Target, the RNA-binding protein KhpA from Lentisphaera: MLSFLKKLFGLESSNAGDFYPQPVGGDEDLVQLVKFMVVRMVDEPEAVQVRGENNDKGFQITVKCNQSDIGKIIGKAGKNIQALRALVSGAGVRGSRRVSVEIED

Starting binder, a nanobody of 119 residues: QVQLVESGGGLVQAGGSLRLSCAASGIISSIKSYGWYRQAPGKERELVAGILTRSGRTYYADSVKGRFTISRDNAKNTVYLQMNSLKPEDTAVYYCAASESTWFGGDYWGQGTQVTVSS

The starting site ran from a helical stretch of the target (Gln67, Ile70, Gly71, Ile74, Ile81, Arg85) across a strand (Val101 to Ile103) to Asp105 at the end of the chain. The binder's CDR2 met Asp105 and the region from Gln67 to Gly71. Its CDR3 hydrogen-bonded to the strand and covered a patch rich in isoleucines, which framework Leu47 also touched. Residues are numbered sequentially along each chain, not by an antibody scheme. All structures and binding outcomes here are computer predictions, and none was measured.

F104L, in CDR3, was expected to enhance affinity over the starting design. The binder's Leu104 rested against the target's Ile74, as the phenylalanine had. Elsewhere, binder Glu44 reached target Lys76 and binder Tyr59 reached target Gln67, while CDR2 lost hydrogen bonds from Arg54 and Arg57. These mixed changes did not clearly explain the gain, though a smaller, flexible side chain may have fitted more easily beside Ile74. This variant became the template, the best design so far and the base for further swaps.

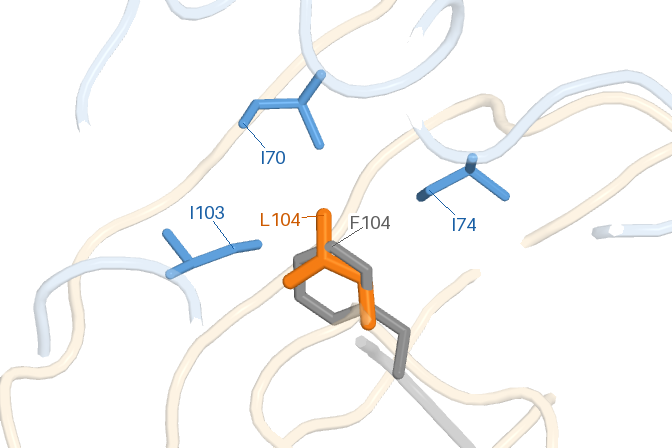
F104L near the target's Ile70, Ile74 and Ile103, with the old side chain in gray, the new one in orange and target residues in blue. Here and below, any dashes link polar atoms that lie close in one sampled model; only those that persist from model to model count as bonds in the text.

With L52F+Y59F, both in CDR2, predicted affinity fell below the template's. The binder's Phe52 kept the leucine's contact with target Asp105 and extended to Ile70. Phe59, lacking the tyrosine hydroxyl, stayed on the target's Ile70 but exchanged Gln67 for Gly71. Over in CDR3, Trp103 lost some contact with the target's Ile73 and Val101. Two rings around Ile70 may have shifted the binder, but neither swap was isolated, and both were dropped.

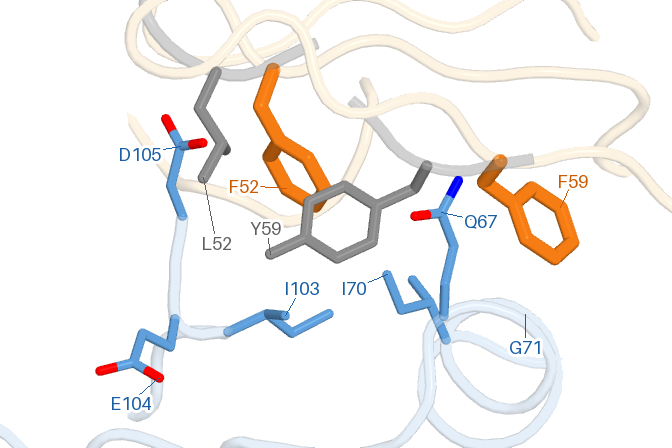
L52F+Y59F beside the target's Gln67, Ile70, Gly71 and Asp105.

Y59F+G105V was expected to enhance affinity. This time the binder's Phe59 lay on the target's Ile70 and Ile74, a nonpolar surface suited to a plain aromatic ring. In CDR3, Gly105 had made no steady contact, and its valine replacement just grazed the target's Ile81, Gln82 and Arg85. Binder Leu47 and Leu52 regained target Ile74 and Ile103, respectively, while Leu104 drew back from Ile74. The credit could not be divided, but Phe59 was evidently acceptable, which cast suspicion on Phe52 in the previous variant. Both swaps joined the template.

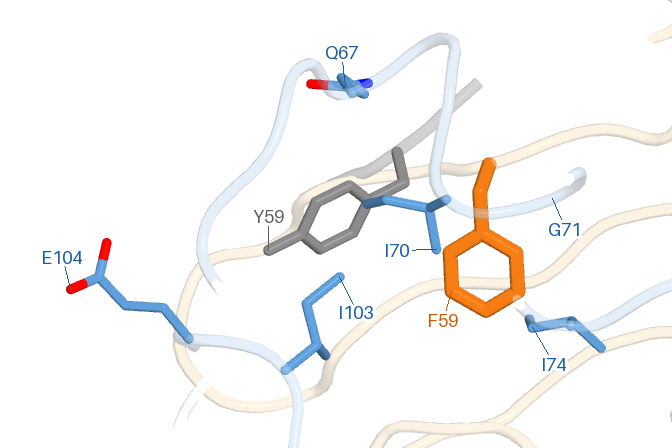
Y59F with the target's Gln67, Ile70, Gly71 and Ile74.

A reduction in affinity was predicted for S101A, in CDR3. The binder's Ser101 had hydrogen-bonded to the target's Glu102, whereas alanine only brushed Glu102 and Arg85. Since the swap removed just a hydroxyl, that group probably earned its place between these charged side chains. The serine stayed.

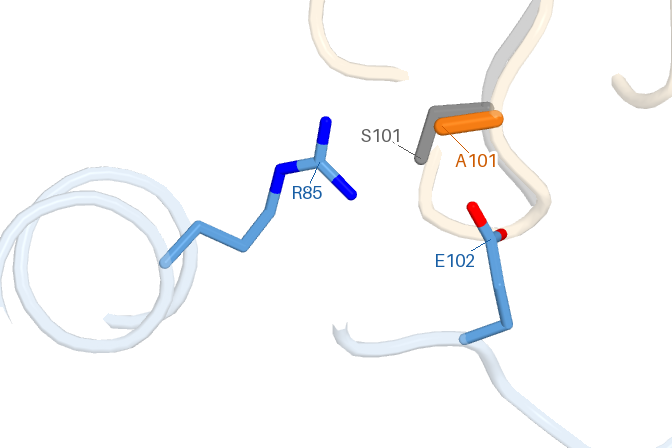
S101A next to the target's Arg85 and Glu102.

R54M+R57Y, in CDR2, was expected to reduce affinity sharply. In the template, the binder's Arg54 lay against target Asp105 and made a backbone hydrogen bond to it, while Arg57 bonded to the backbone of the target's Cys65 and Glu104. The variant could not be placed reliably, so its contacts were unknown. Removing both positive charges near the target's acidic tail may have mattered, and the template was kept.

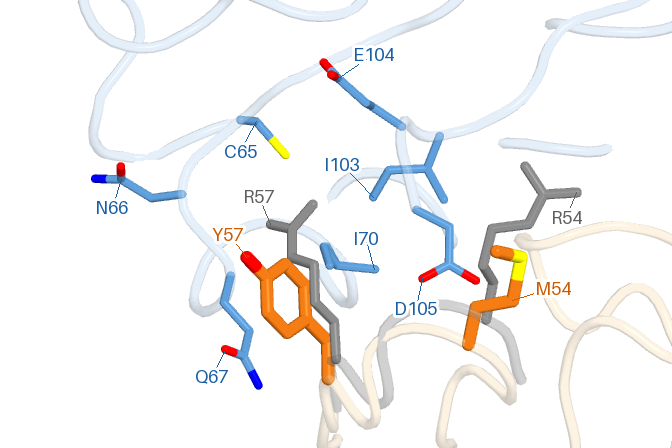
R54M+R57Y near the target's Cys65, Gln67, Glu104 and Asp105.

For R57T+W103P, the expectation was enhanced affinity. The binder's Thr57 gave up the arginine's bonds to the target backbone and settled against target Gln67. In CDR3, Trp103 had spread over the target's Val63, Ile73, Ile74, Ile81 and strand, with a hydrogen bond to the backbone of Val101. Proline kept only the contacts with Ile74, Ile81, Glu102 and Ile103, and binder Ser101 lost its bond to target Glu102.

A shorter list of contacts therefore did not account for the gain. Proline may have held the loop in a useful shape while still offering a nonpolar ring to the isoleucines, though Thr57 could equally have been responsible. Arg57, at least, was dispensable in this combination. The template took on both swaps.

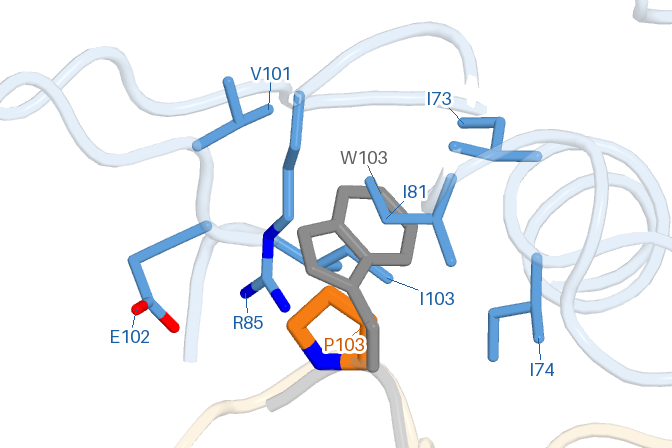
W103P against the target's Ile74, Ile81 and the strand from Val101 to Ile103.

P103Y brought a large drop in expected affinity. The binder's proline had sat among the target's Ile74, Ile81 and Ile103, and with tyrosine no dependable arrangement of the complex emerged. Bulk alone was an unlikely cause, since tryptophan had fitted here in earlier templates. Losing proline's backbone constraint, or bringing a hydroxyl into a nonpolar patch, seemed more plausible. Pro103 was retained.

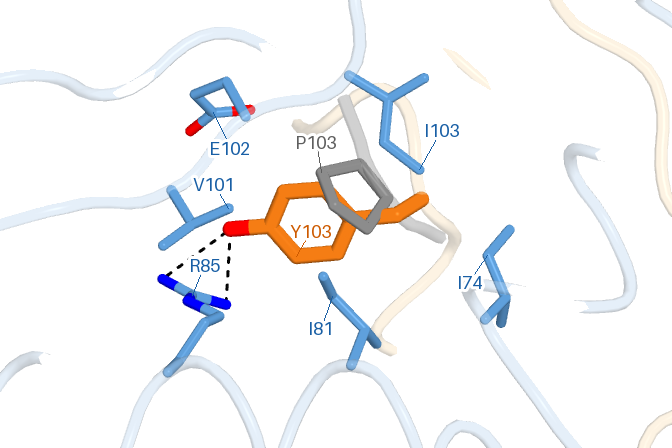
P103Y among the target's Ile74, Ile81, Glu102 and Ile103.

S55P+G56R, in CDR2, was expected to reduce affinity greatly. The binder's Ser55 had held target Asp105 through both its backbone and its side chain, with Gly56 at the fringe of that contact. The variant's position on the target was uncertain. Proline has neither a hydroxyl nor a backbone NH to offer a carboxylate, and replacing glycine can strain a turn, so either swap could have disturbed the loop. Neither was kept.

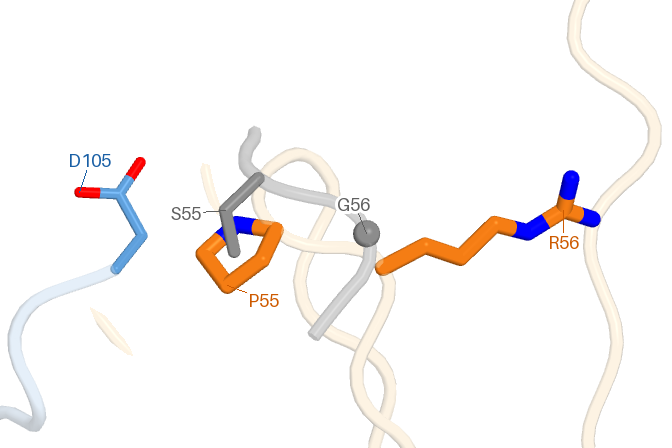
S55P+G56R beside the target's Asp105.

Predicted affinity fell steeply with R54N+G56F. The swaps replaced the binder's Arg54, which lay along target Asp105, with a shorter neutral residue, and put a large ring where Gly56 had only skimmed that aspartate. No trustworthy complex was obtained. Lost charge and a distorted turn were both possible causes, and the template stood.

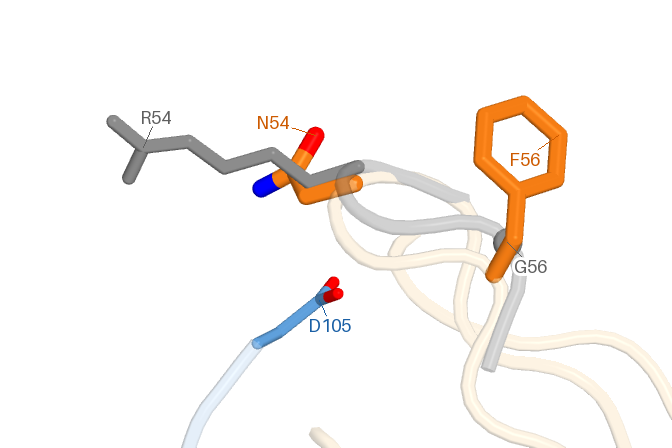
R54N+G56F near the target's Asp105, with the variant laid onto the earlier design's pose.

T57S+T58I, also in CDR2, was expected to reduce affinity. The binder's Ser57 still touched target Gln67, as threonine had. Ile58 preserved the backbone hydrogen bond to Gln67 but could not make the one from the Thr58 hydroxyl. That missing bond was the likeliest explanation, although the methyl lost at position 57 may also have counted. Both threonines remained.

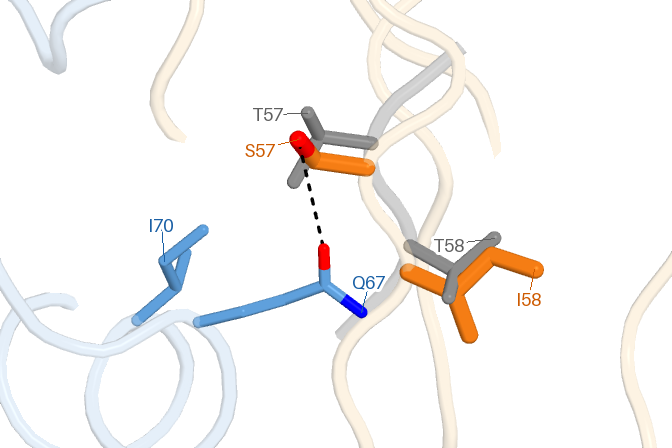
T57S+T58I by the target's Gln67 and Ile70.

The pair L52F+F59L gave a much lower expected affinity. In the template, binder Leu52 touched target Asp105, and Phe59 covered the target's Ile70 and Ile74. The variant had no well-defined placement. Phe52 had now appeared in two losing variants, but leucine at position 59 may also have covered the helix less well than a ring. The pair was discarded.

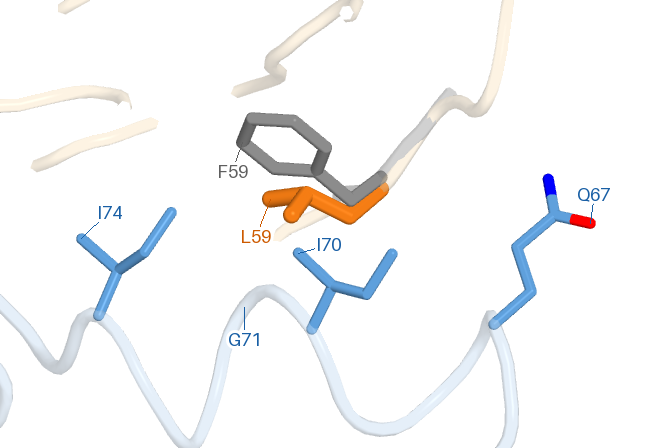
F59L near the target's Ile70, Gly71 and Ile74, with the variant superimposed on the earlier design's pose.

L104P, in CDR3, was expected to reduce affinity substantially. The binder's Leu104 had by now only a faint contact with target Ile74, and proline had no steady contact at all. The larger changes were nearby. Binder Ser101 lost the hydrogen bond it made in this template to target Arg85. Binder Thr102 lost its backbone bond to target Glu102 and formed others with Arg85 and Ile103, while binder Lys32 gained a salt bridge to Glu102. A second consecutive proline probably reshaped the loop in a way the new bonds could not offset, and Leu104 stayed.

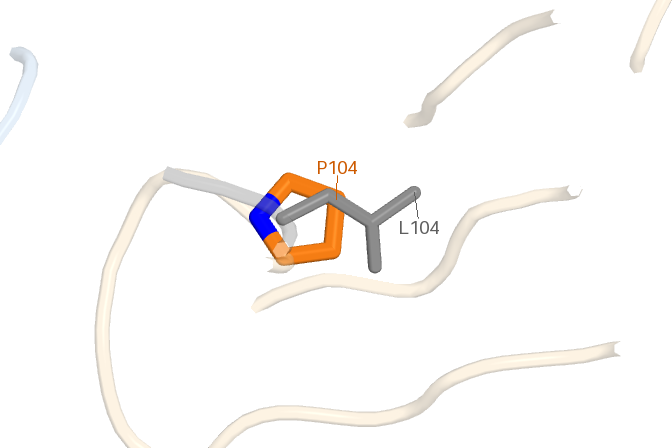
L104P, with no target residue close enough to be drawn.

A large loss of affinity was predicted for L52K+T53P, in CDR2. The binder's Leu52 had rested on target Asp105, which Thr53 touched only lightly. Lysine might seem a natural partner for an aspartate, but the variant could not be positioned with confidence. The charge may have been poorly accommodated, or proline may have bent the loop. The template was unchanged.

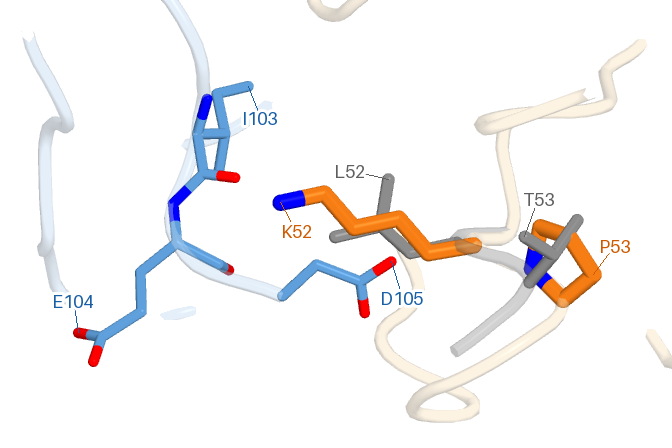
L52K+T53P near the target's Ile103, Glu104 and Asp105, with the variant laid over the earlier design's pose.

L52V on its own was expected to reduce affinity sharply. Valine is nonpolar like leucine, but it is shorter and branches next to the backbone, and it left the binder without a reliable placement. Leucine's modest contact with target Asp105 hardly explained so large an effect. Its particular shape may have supported CDR2, which would also fit the losses with phenylalanine and lysine. Leu52 was kept.

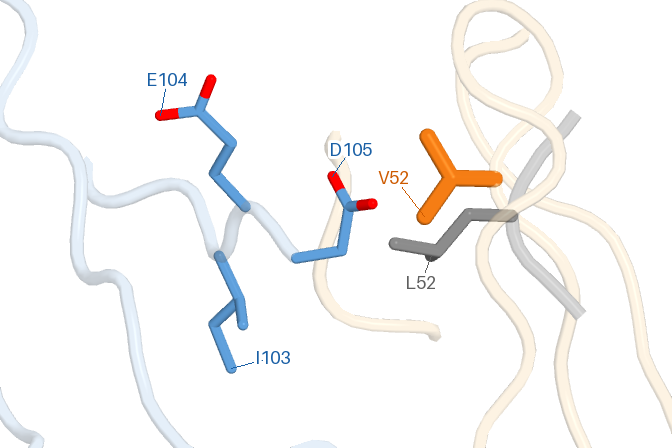
L52V beside the target's Ile103, Glu104 and Asp105.

With R54S+S101L, expected affinity dropped far below the template's. The swaps removed the binder's Arg54 side chain from target Asp105 and the Ser101 hydroxyl from target Arg85. The resulting complex was too uncertain to read, so the loss could not be assigned to either loop. Neither swap was carried forward.

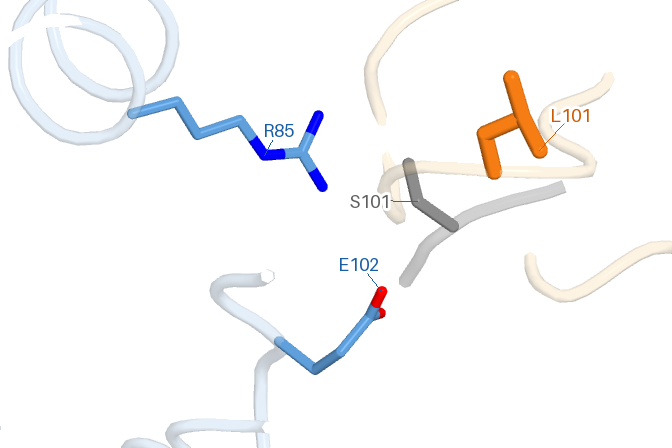
S101L near the target's Arg85 and Glu102, with the variant placed on the earlier design's pose.

R54S alone was expected to reduce affinity greatly. The binder's Ser54 made a hydrogen bond to target Asp105, but the arginine's close contact was gone, as were the backbone bonds from binder positions 54 and 55. A new contact between binder Val105 and target Ile81 did not compensate. The long, positive side chain probably helped seat the loop on the aspartate, consistent with the methionine and asparagine variants. This swap was also enough to explain a large loss in the previous variant without invoking Leu101. Arg54 remained.

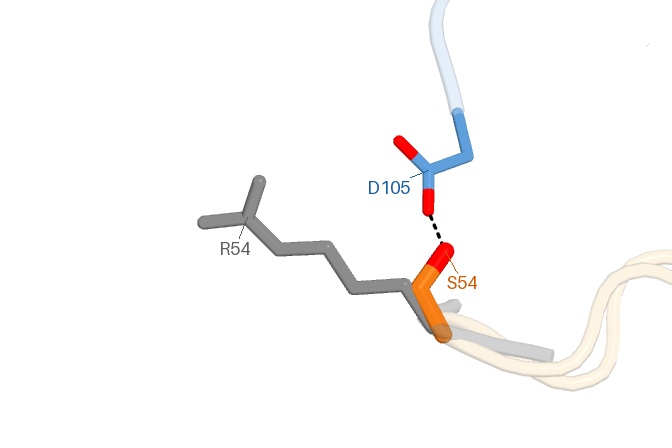
R54S next to the target's Asp105.

For L52T+P103I, a steep fall in affinity was predicted. Binder Leu52 had touched target Asp105 and Pro103 had occupied the target's isoleucine patch, but no convincing complex formed without them. Threonine branches like the unfavorable valine, and isoleucine, though nonpolar, lacks proline's constraint. Either could have been responsible, and both were dropped.

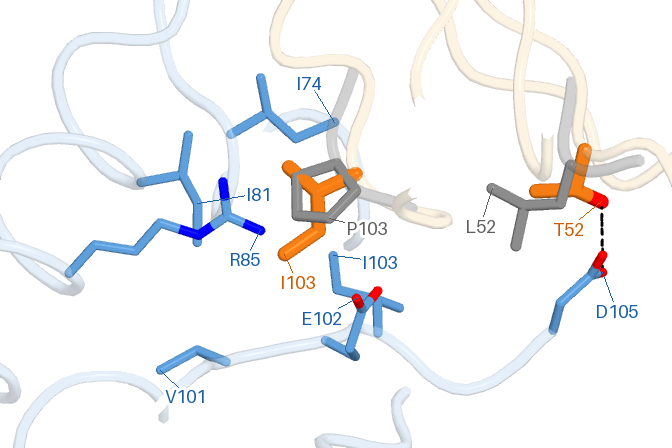
L52T+P103I with the target's Ile74, Ile81, Ile103 and Asp105.

The best design overall was the template carrying R57T+Y59F+W103P+F104L+G105V. It was expected to have much higher affinity than the start, and its interface was modelled with confidence.

Final sequence: QVQLVESGGGLVQAGGSLRLSCAASGIISSIKSYGWYRQAPGKERELVAGILTRSGTTFYADSVKGRFTISRDNAKNTVYLQMNSLKPEDTAVYYCAASESTPLVGDYWGQGTQVTVSS

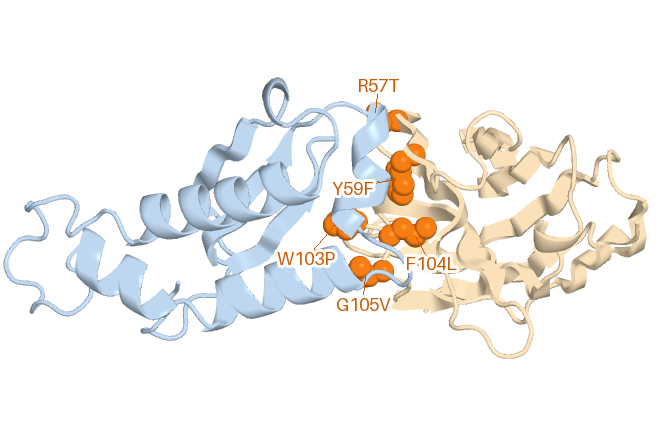
The whole final complex, with the target in pale blue, the binder in pale orange and the side chains that differ from the start as orange spheres.

Against this target, the predictions favor a CDR2 that wraps the terminal Asp105, with leucine at binder position 52, a long positive arginine at 54, and Ser55 and Gly56 left intact. They favor threonines at 57 and 58 beside the target's Gln67, the second supplying a hydroxyl, and an aromatic ring at 59 over the target's Ile70 and Ile74.

In CDR3, they favor a hydroxyl at 101 near the target's Arg85 and Glu102. Thr102, never varied, bonded to the target's strand. Next came a compact Pro103 on the target's Ile74, Ile81 and Ile103, followed by Leu104 and Val105, although Pro103 and Val105 were each gained only as part of a pair. The framework added untested salt bridges, from binder Glu44 to target Lys79 and from binder Asp62 to target Lys72.

The predictions disfavor changing the size or branching of binder Leu52, replacing Arg54, removing the hydroxyl at 58 or 101, and putting tyrosine at 103 or proline at 104. Pairs that put proline at 53 or 55, or a large residue at 56, also fared poorly. Overall, they favor well-shaped loops that keep these polar anchors over simply adding contact with the target.